# A nanobody against a bacterial response regulatory domain

The nanobody covers a mixed surface on its target, a bacterial response regulatory domain-containing protein. Strands and a neighbouring helix offer hydrophobic side chains and exposed backbone, while a second helix and nearby loops add charged groups.

Target sequence: MAGKRVLIIDDDPDLVEAVSMLLETEGMEPLAAYGGIEGLEKARQESPDLIVLDVMMEDKDGFAVAKEVSKDQALRDIPVIMLTAVADHAMDSSYAPHSAIKSLEVDEWFDKPVDPAALVKRIKELVG

Starting nanobody: EVQLVESGGGLVQPGGSLRLSCAASGFPFSKYNMSWVRQAPGKGLEWIGRIFRGGNAEYNPSLKSLVTISRDNSKNTLYLQMNSLRAEDTATYYCARTSVLFDGDTGGFHPGFSYWGQGTTVTVSS

Modelled complex:
């Protein structure tokens, strides 16, 4: 949607750039953060219309960021799309590494590798 | 509190059409994706489709030709249009606020429904 501001939180700068370029062609304003801590700070500062959030980041993982977003009165109504890797799913089979986060509610998820066009299409559907 | 109230169910003849409504209150309806789900007698839940806050919808492929989901954000109302109804479409129809849930026990994401209506019953006479 034209004029919408989309925050992309992912430590892969090539993915951030690819998604940002497509968002610009659709008339949206990309905002970028390359880690969970930076991402959360930018979400609070910029009040984006949607957050795209990578799960596996070294400083603060995407589950922790999404949990904080869901609890923050200023942010909790912002739609969140999670990006996951196949390895995140495989972690279930060996141990319960996400036991501290029993449940998390978000708006959508995509498995990596992510098609930027498919992601941008879903972003447009969510920001309406 | 979040409330979802379905209406418009009833008896309809095979080949007929019916429009169901879901009145939403207690939350900012325009900011949420919504779903229709049905449950035939003695059967499990069957997802019909969801509509995104922007008005685009996606459907269960097996039902796509029979249903249309729409929303009116100014009236906080979700709609389900059903056409060419058959006896197998006899069910209780629910609207639900749609989300994606992460389950820490399985480590996976899956569709979830955070709030449900009480349902409206559609009976298609055989």
């Amino acid at each position: 949607m034209a004029g919408k501001r989309v925050l992309i939180i992912d430590d892969d700068p090539d993915l951030v750039e690819a998604v940002s370029m497509l968002l610009e062609t659709e008339g949206m304003e990309p905002l970028a953060a390359y880690g969970g801590i930076e991402g959360l700070e930018k979400a609070r500062q910029e009040s984006p219309d949607l957050i795209v959030l990578d799960v596996m980041m070294e400083d603060k993982d995407g589950f922790a960021v999404a949990k904080e977003v869901s609890k923050d009165q200023a942010l909790r109504d912002i739609p969140v799309i999670m990006l996951t890797a196949v390895a995140d799913h495989a972690m279930d089979s060996s141990y319960a590494p996400h036991s501290a986060i029993k449940s998390l509610e978000v708006d959508e998820w995509f498995d990596k590798p992510v098609d930027p066009a498919a992601l941008v299409k879903r972003i447009k559907e969510l920001v309406g | 509190e979040v409330q979802l109230v379905e209406s418009g169910g009833g008896l309809v003849q095979p080949g007929g059409s019916l429009r169901l409504s879901c009145a939403a209150s207690g939350f900012p309806f325009s900011k949420y994706n919504m779903s229709w789900v049905r449950q035939a007698p003695g059967k499990g839940l069957e997802w019909i489709g969801r509509i995104f806050r922007g008005g685009n919808a996606e459907y269960n492929p097996s039902l796509k030709s029979l249903v249309t989901i729409s929303r009116d954000n100014s009236k906080n109302t979700l709609y389900l249009q059903m056409n060419s109804l058959r006896a197998e479409d006899t069910a209780t129809y629910y609207c639900a606020r749609t989300s994606v849930l992460f389950d820490g026990d399985t480590g996976g994401f899956h569709p979830g429904f955070s709030y449900w209506g009480q349902g409206t019953t559609v009976t298609v006479s055989s």

The binder's CDR3 lies along target residues L104 to W109, CDR2 meets the helix bearing R122, E125 and L126, and CDR1 reaches the loop residue D77. Numbering is sequential along each chain and follows no antibody scheme.

Nothing here is measured: the structures are predicted, and each outcome comes from comparing modelled interfaces. Every step edits the current lead, the best design so far, and is judged against it.

## Step 1: G107N

G107N, in CDR3, leaves the ranking about the same. The glycine only grazes target H89, and the asparagine brushes D88 and H89, while binder F52 loses its contact with target L126. The new amide seems too peripheral to matter, and the starting design remains the current lead.

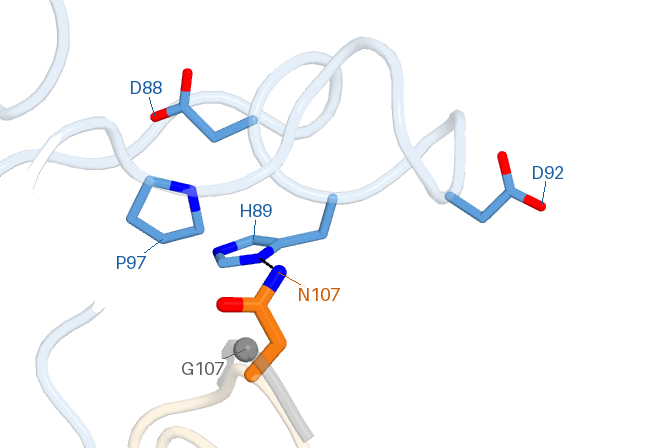
G107N near target D88 and H89, with the old side chain gray, the new one orange and target residues blue. Only one of the repeated predictions is pictured each time, with dashes for its possible hydrogen bonds; the text goes by what most predictions agree on, which may be fewer bonds.

## Step 2: F52R

Predicted affinity decreases with F52R in CDR2. The phenylalanine rests against target R122, E125 and L126, whereas the arginine variant cannot be placed reliably. A likely cost is trading a flat packing surface for a positive charge near target R122. F52 stays.

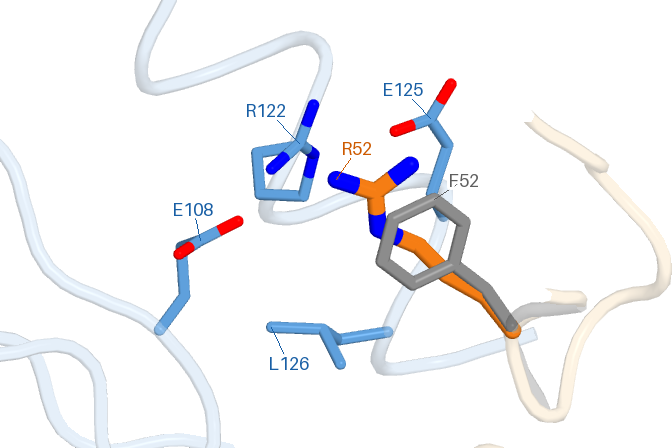
F52R laid onto the earlier pose, beside target R122, E125 and L126.

## Step 3: G54Y

G54Y, also in CDR2, ranks lower. The glycine makes a backbone hydrogen bond with target E125, and with tyrosine the pose becomes uncertain. Such a close approach may need glycine's small size or backbone freedom, and the edit is dropped.

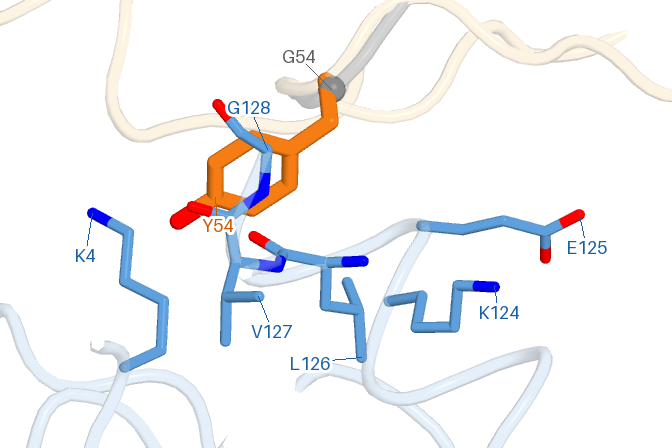
G54Y laid onto the earlier pose, near target E125, L126 and G128.

## Step 4: V100A and P111Y

Together, the CDR3 edits V100A and P111Y increase predicted affinity. Alanine keeps valine's backbone hydrogen bond with target V106 and its packing against V106, E108 and W109, giving up D107. Tyrosine retains proline's contact with target W109 and adds packing and a hydrogen bond to E108.

Binder R53 also exchanges a hydrogen bond to the target's L126 backbone for one to the D77 backbone, and gains a salt bridge with D107. Neither edit can be credited alone, and both enter the current lead.

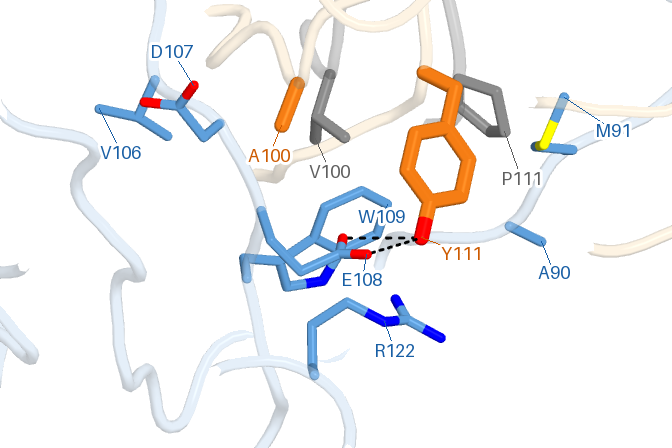
V100A and P111Y near target V106, E108 and W109, with the old binder laid onto the new pose.

## Step 5: R50K and L101Y

The calculation disfavors R50K in CDR2 paired with L101Y in CDR3. In the current lead, R50 forms a salt bridge with target E108, though near the like-charged R122, and L101 lies against target E105. The variant has no dependable pose. Lysine may bridge less well, or tyrosine may fit poorly, and neither is kept.

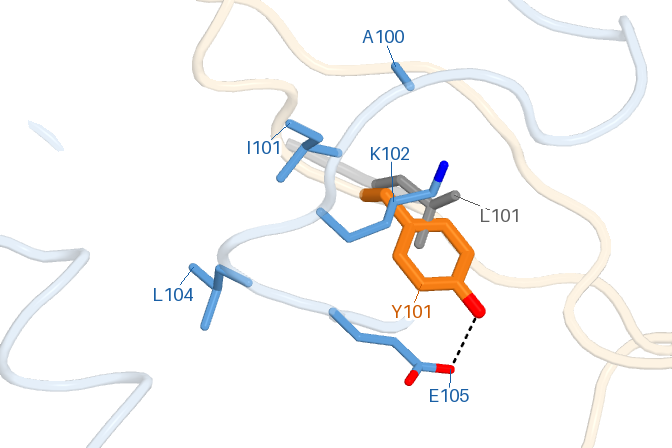
L101Y beside target K102, L104 and E105.

## Step 6: G107A

Predicted affinity is essentially unchanged by G107A. Neither glycine nor alanine holds a consistent contact with the target at this CDR3 position. As with asparagine, the side chain appears tolerated without being useful, so glycine remains.

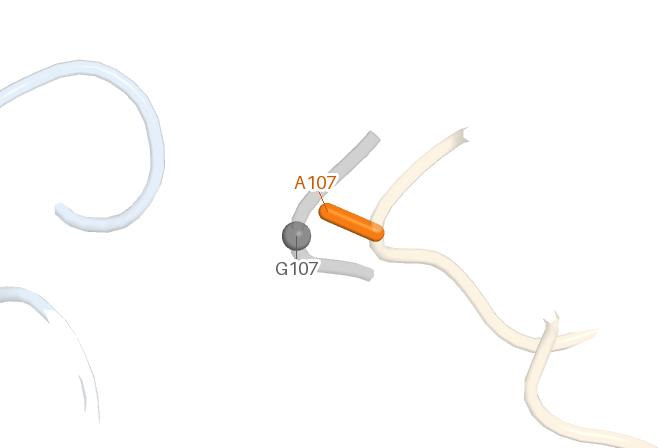
G107A, with no target residue close enough to be drawn.

## Step 7: F109K

With F109K in CDR3, the design is far less likely to bind, by the model. The phenylalanine sits among target F63, M82, V106 and W109, and the lysine variant finds no convincing pose. This hydrophobic patch probably offers little to repay the loss of water around a charged amine. F109 is retained.

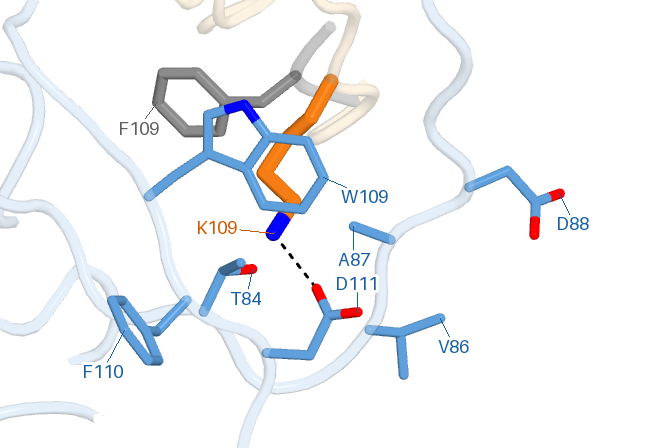
F109K near target T84, W109 and D111.

## Step 8: Y111L

Y111L in CDR3 ranks higher and joins the current lead. Tyrosine's hydrogen bond and packing with target E108 disappear, and leucine only skims W109. Binder R53 also loses its hydrogen bond to the target's D77 backbone. The contacts do not explain the gain, but it suggests that the tyrosine hydrogen bond from step 4 is dispensable.

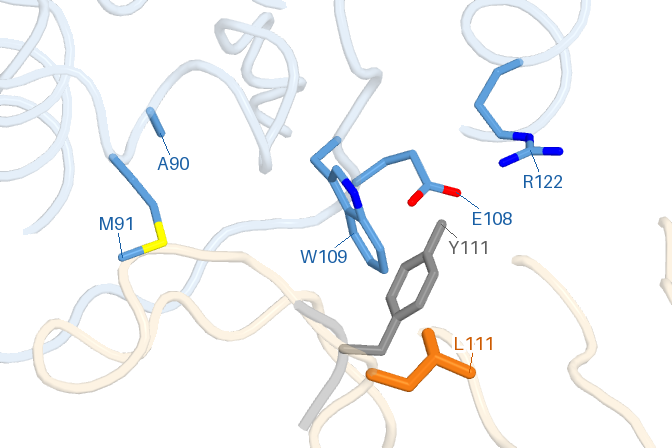
Y111L near target M91, E108 and W109.

## Step 9: F102L

Predicted affinity decreases sharply with F102L in CDR3. The phenylalanine packs against target F63, I101 and L104 while its backbone hydrogen bonds to L104. With leucine, the model cannot place the binder confidently. Hydrophobic character alone seems insufficient here, and the edit is set aside.

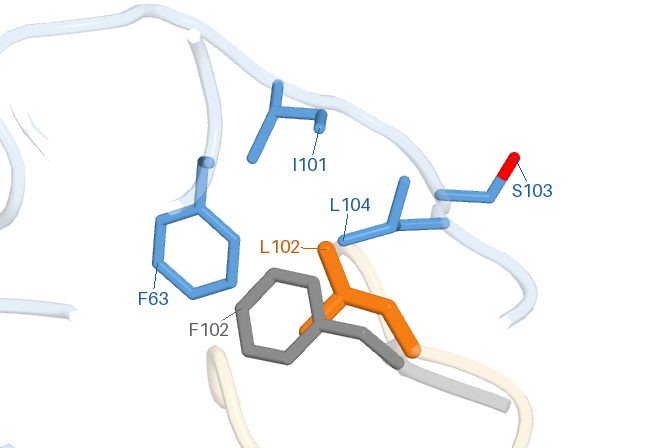
F102L laid onto the earlier pose, beside target F63, I101 and L104.

## Step 10: F102I

F102I ranks far lower than the current lead. The ring's contacts with target F63, I101 and L104 again give way to an uncertain pose. Isoleucine branches differently from leucine yet also fares badly, which points to the missing ring as the shared problem.

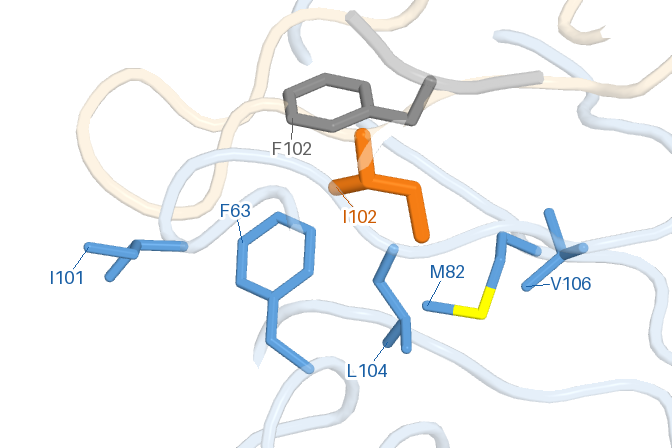
F102I near target F63, I101 and L104.

## Step 11: G104W and F109M

The CDR3 pair G104W and F109M is strongly disfavored by the calculation. Tryptophan keeps glycine's backbone hydrogen bond with target K102 and adds packing against F63, P97 and K102. Methionine, however, reaches only target W109, where phenylalanine also meets F63, M82, T84 and V106.

Binder F102 loses its packing with target I101 and L104 as well. The new contacts apparently cannot offset the disruption around both phenylalanine sites, although the edits' separate effects are unknown. Neither is carried forward.

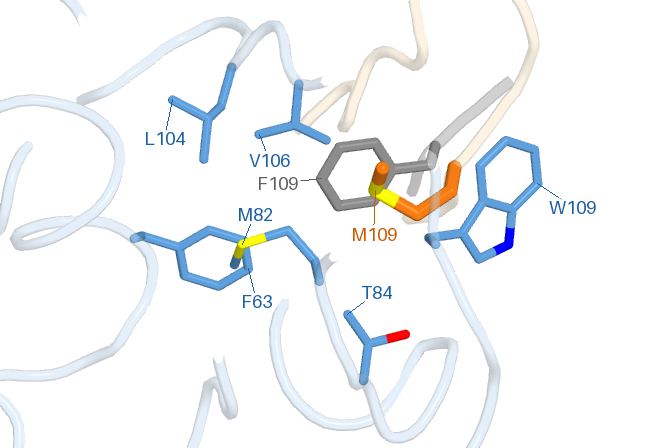
F109M with target F63, M82, T84, V106 and W109.

## Step 12: F102Q

By the model, F102Q makes binding much less likely. A polar amide replaces the CDR3 ring that lies against target F63, I101 and L104, and no reliable pose emerges. Like leucine and isoleucine, glutamine presumably lacks the broad aromatic face that suits this site. F102 stays.

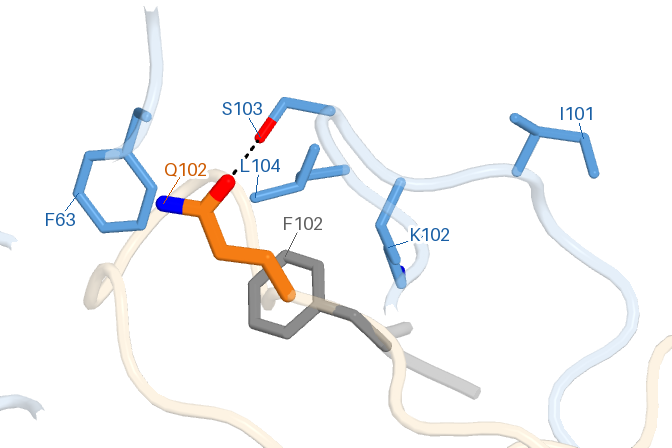
F102Q beside target F63, I101 and L104.

## Step 13: F52E and N56Y

Combining F52E and N56Y in CDR2 brings a large decrease in predicted affinity. In the current lead, F52 contacts target R122 and E125, and N56 touches E125. The variant's placement is unresolved. Losing the ring and putting a negative charge near E125 is a plausible cause, but the tyrosine may contribute too. Both edits are dropped.

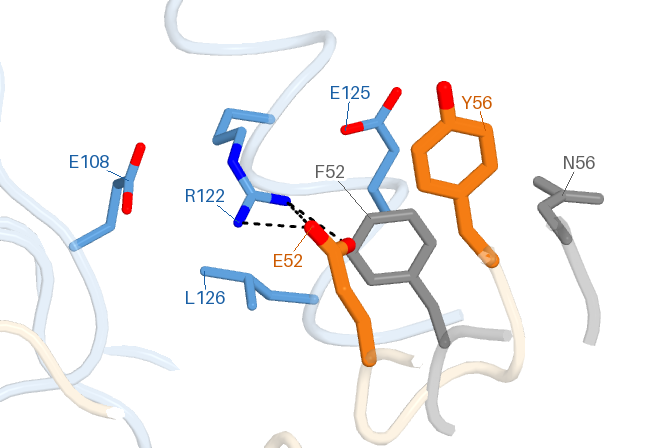
F52E and N56Y near target R122, E125 and L126.

## Step 14: N56P

The calculation favors N56P in CDR2, and it becomes part of the current lead. Proline leans on target E125 just as asparagine does, so the contacts offer no explanation. One possibility is that its restricted backbone steadies the loop in a suitable shape.

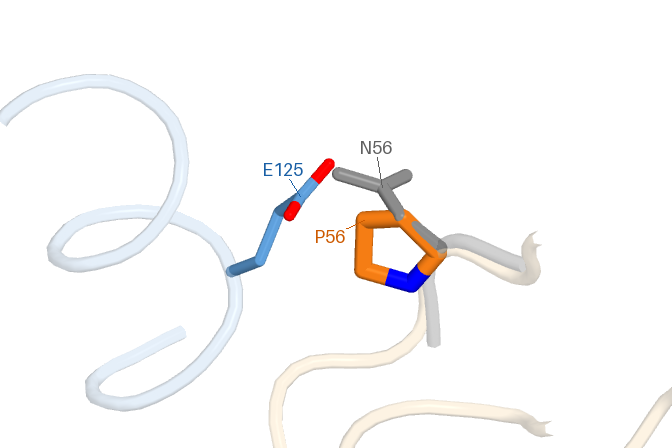
N56P beside target E125.

## Step 15: F102R and F109V

The design carrying F102R and F109V in CDR3 ranks far lower and is not kept. The pose shifts, and both new side chains pack only against target W109, abandoning the rest of the patch around F63. Binder N33 and A100 gain hydrogen bonds to target D107 and W109, but binder S99 and G104 lose theirs to target E105 and K102. The two rings together probably help hold CDR3 in register.

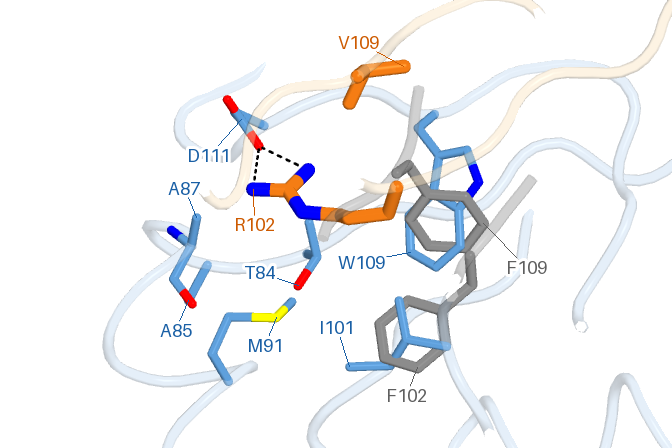
F102R and F109V near target T84, I101 and W109.

## The resulting design

The best design overall is the lead from step 14. It carries N56P, V100A and P111L, the last by way of tyrosine, and ranks far higher than the start. Its predicted interface is moderately confident.

Final sequence: EVQLVESGGGLVQPGGSLRLSCAASGFPFSKYNMSWVRQAPGKGLEWIGRIFRGGPAEYNPSLKSLVTISRDNSKNTLYLQMNSLRAEDTATYYCARTSALFDGDTGGFHLGFSYWGQGTTVTVSS

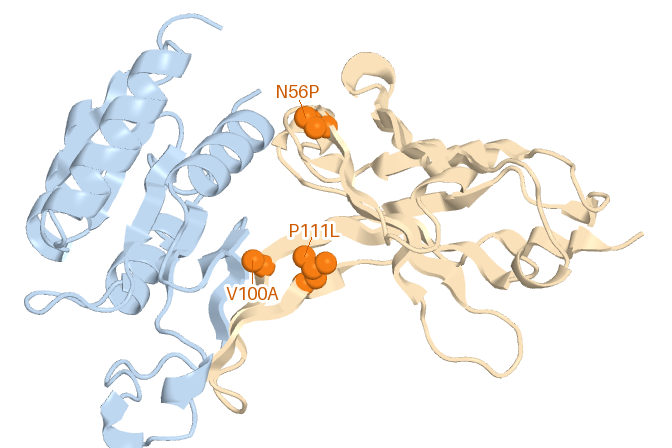
The whole final complex, with the target pale blue, the binder pale orange and side chains that differ from the start as orange spheres.

## What this target wants from a binder

The predictions favor phenylalanine at binder positions 102 and 109, covering the hydrophobic surface around target F63. Backbone hydrogen bonds from binder 100, 102 and 104 align CDR3 with target V106, L104 and K102. In CDR2, the model prefers F52 and G54 against the helix. Salt bridges complete the modelled interface, linking binder K31, R50, R53 and E58 to target D77, E108, D107 and R122, respectively.

Around this core, the predictions favor proline at 56 and leucine at 111, with alanine at 100 supported only as part of a pair. Position 107 is indifferent to the small residues tried. By the model, the edits to avoid are those that remove the ring at 102 or 109, put a charge at 52 or 109, or add bulk at 54.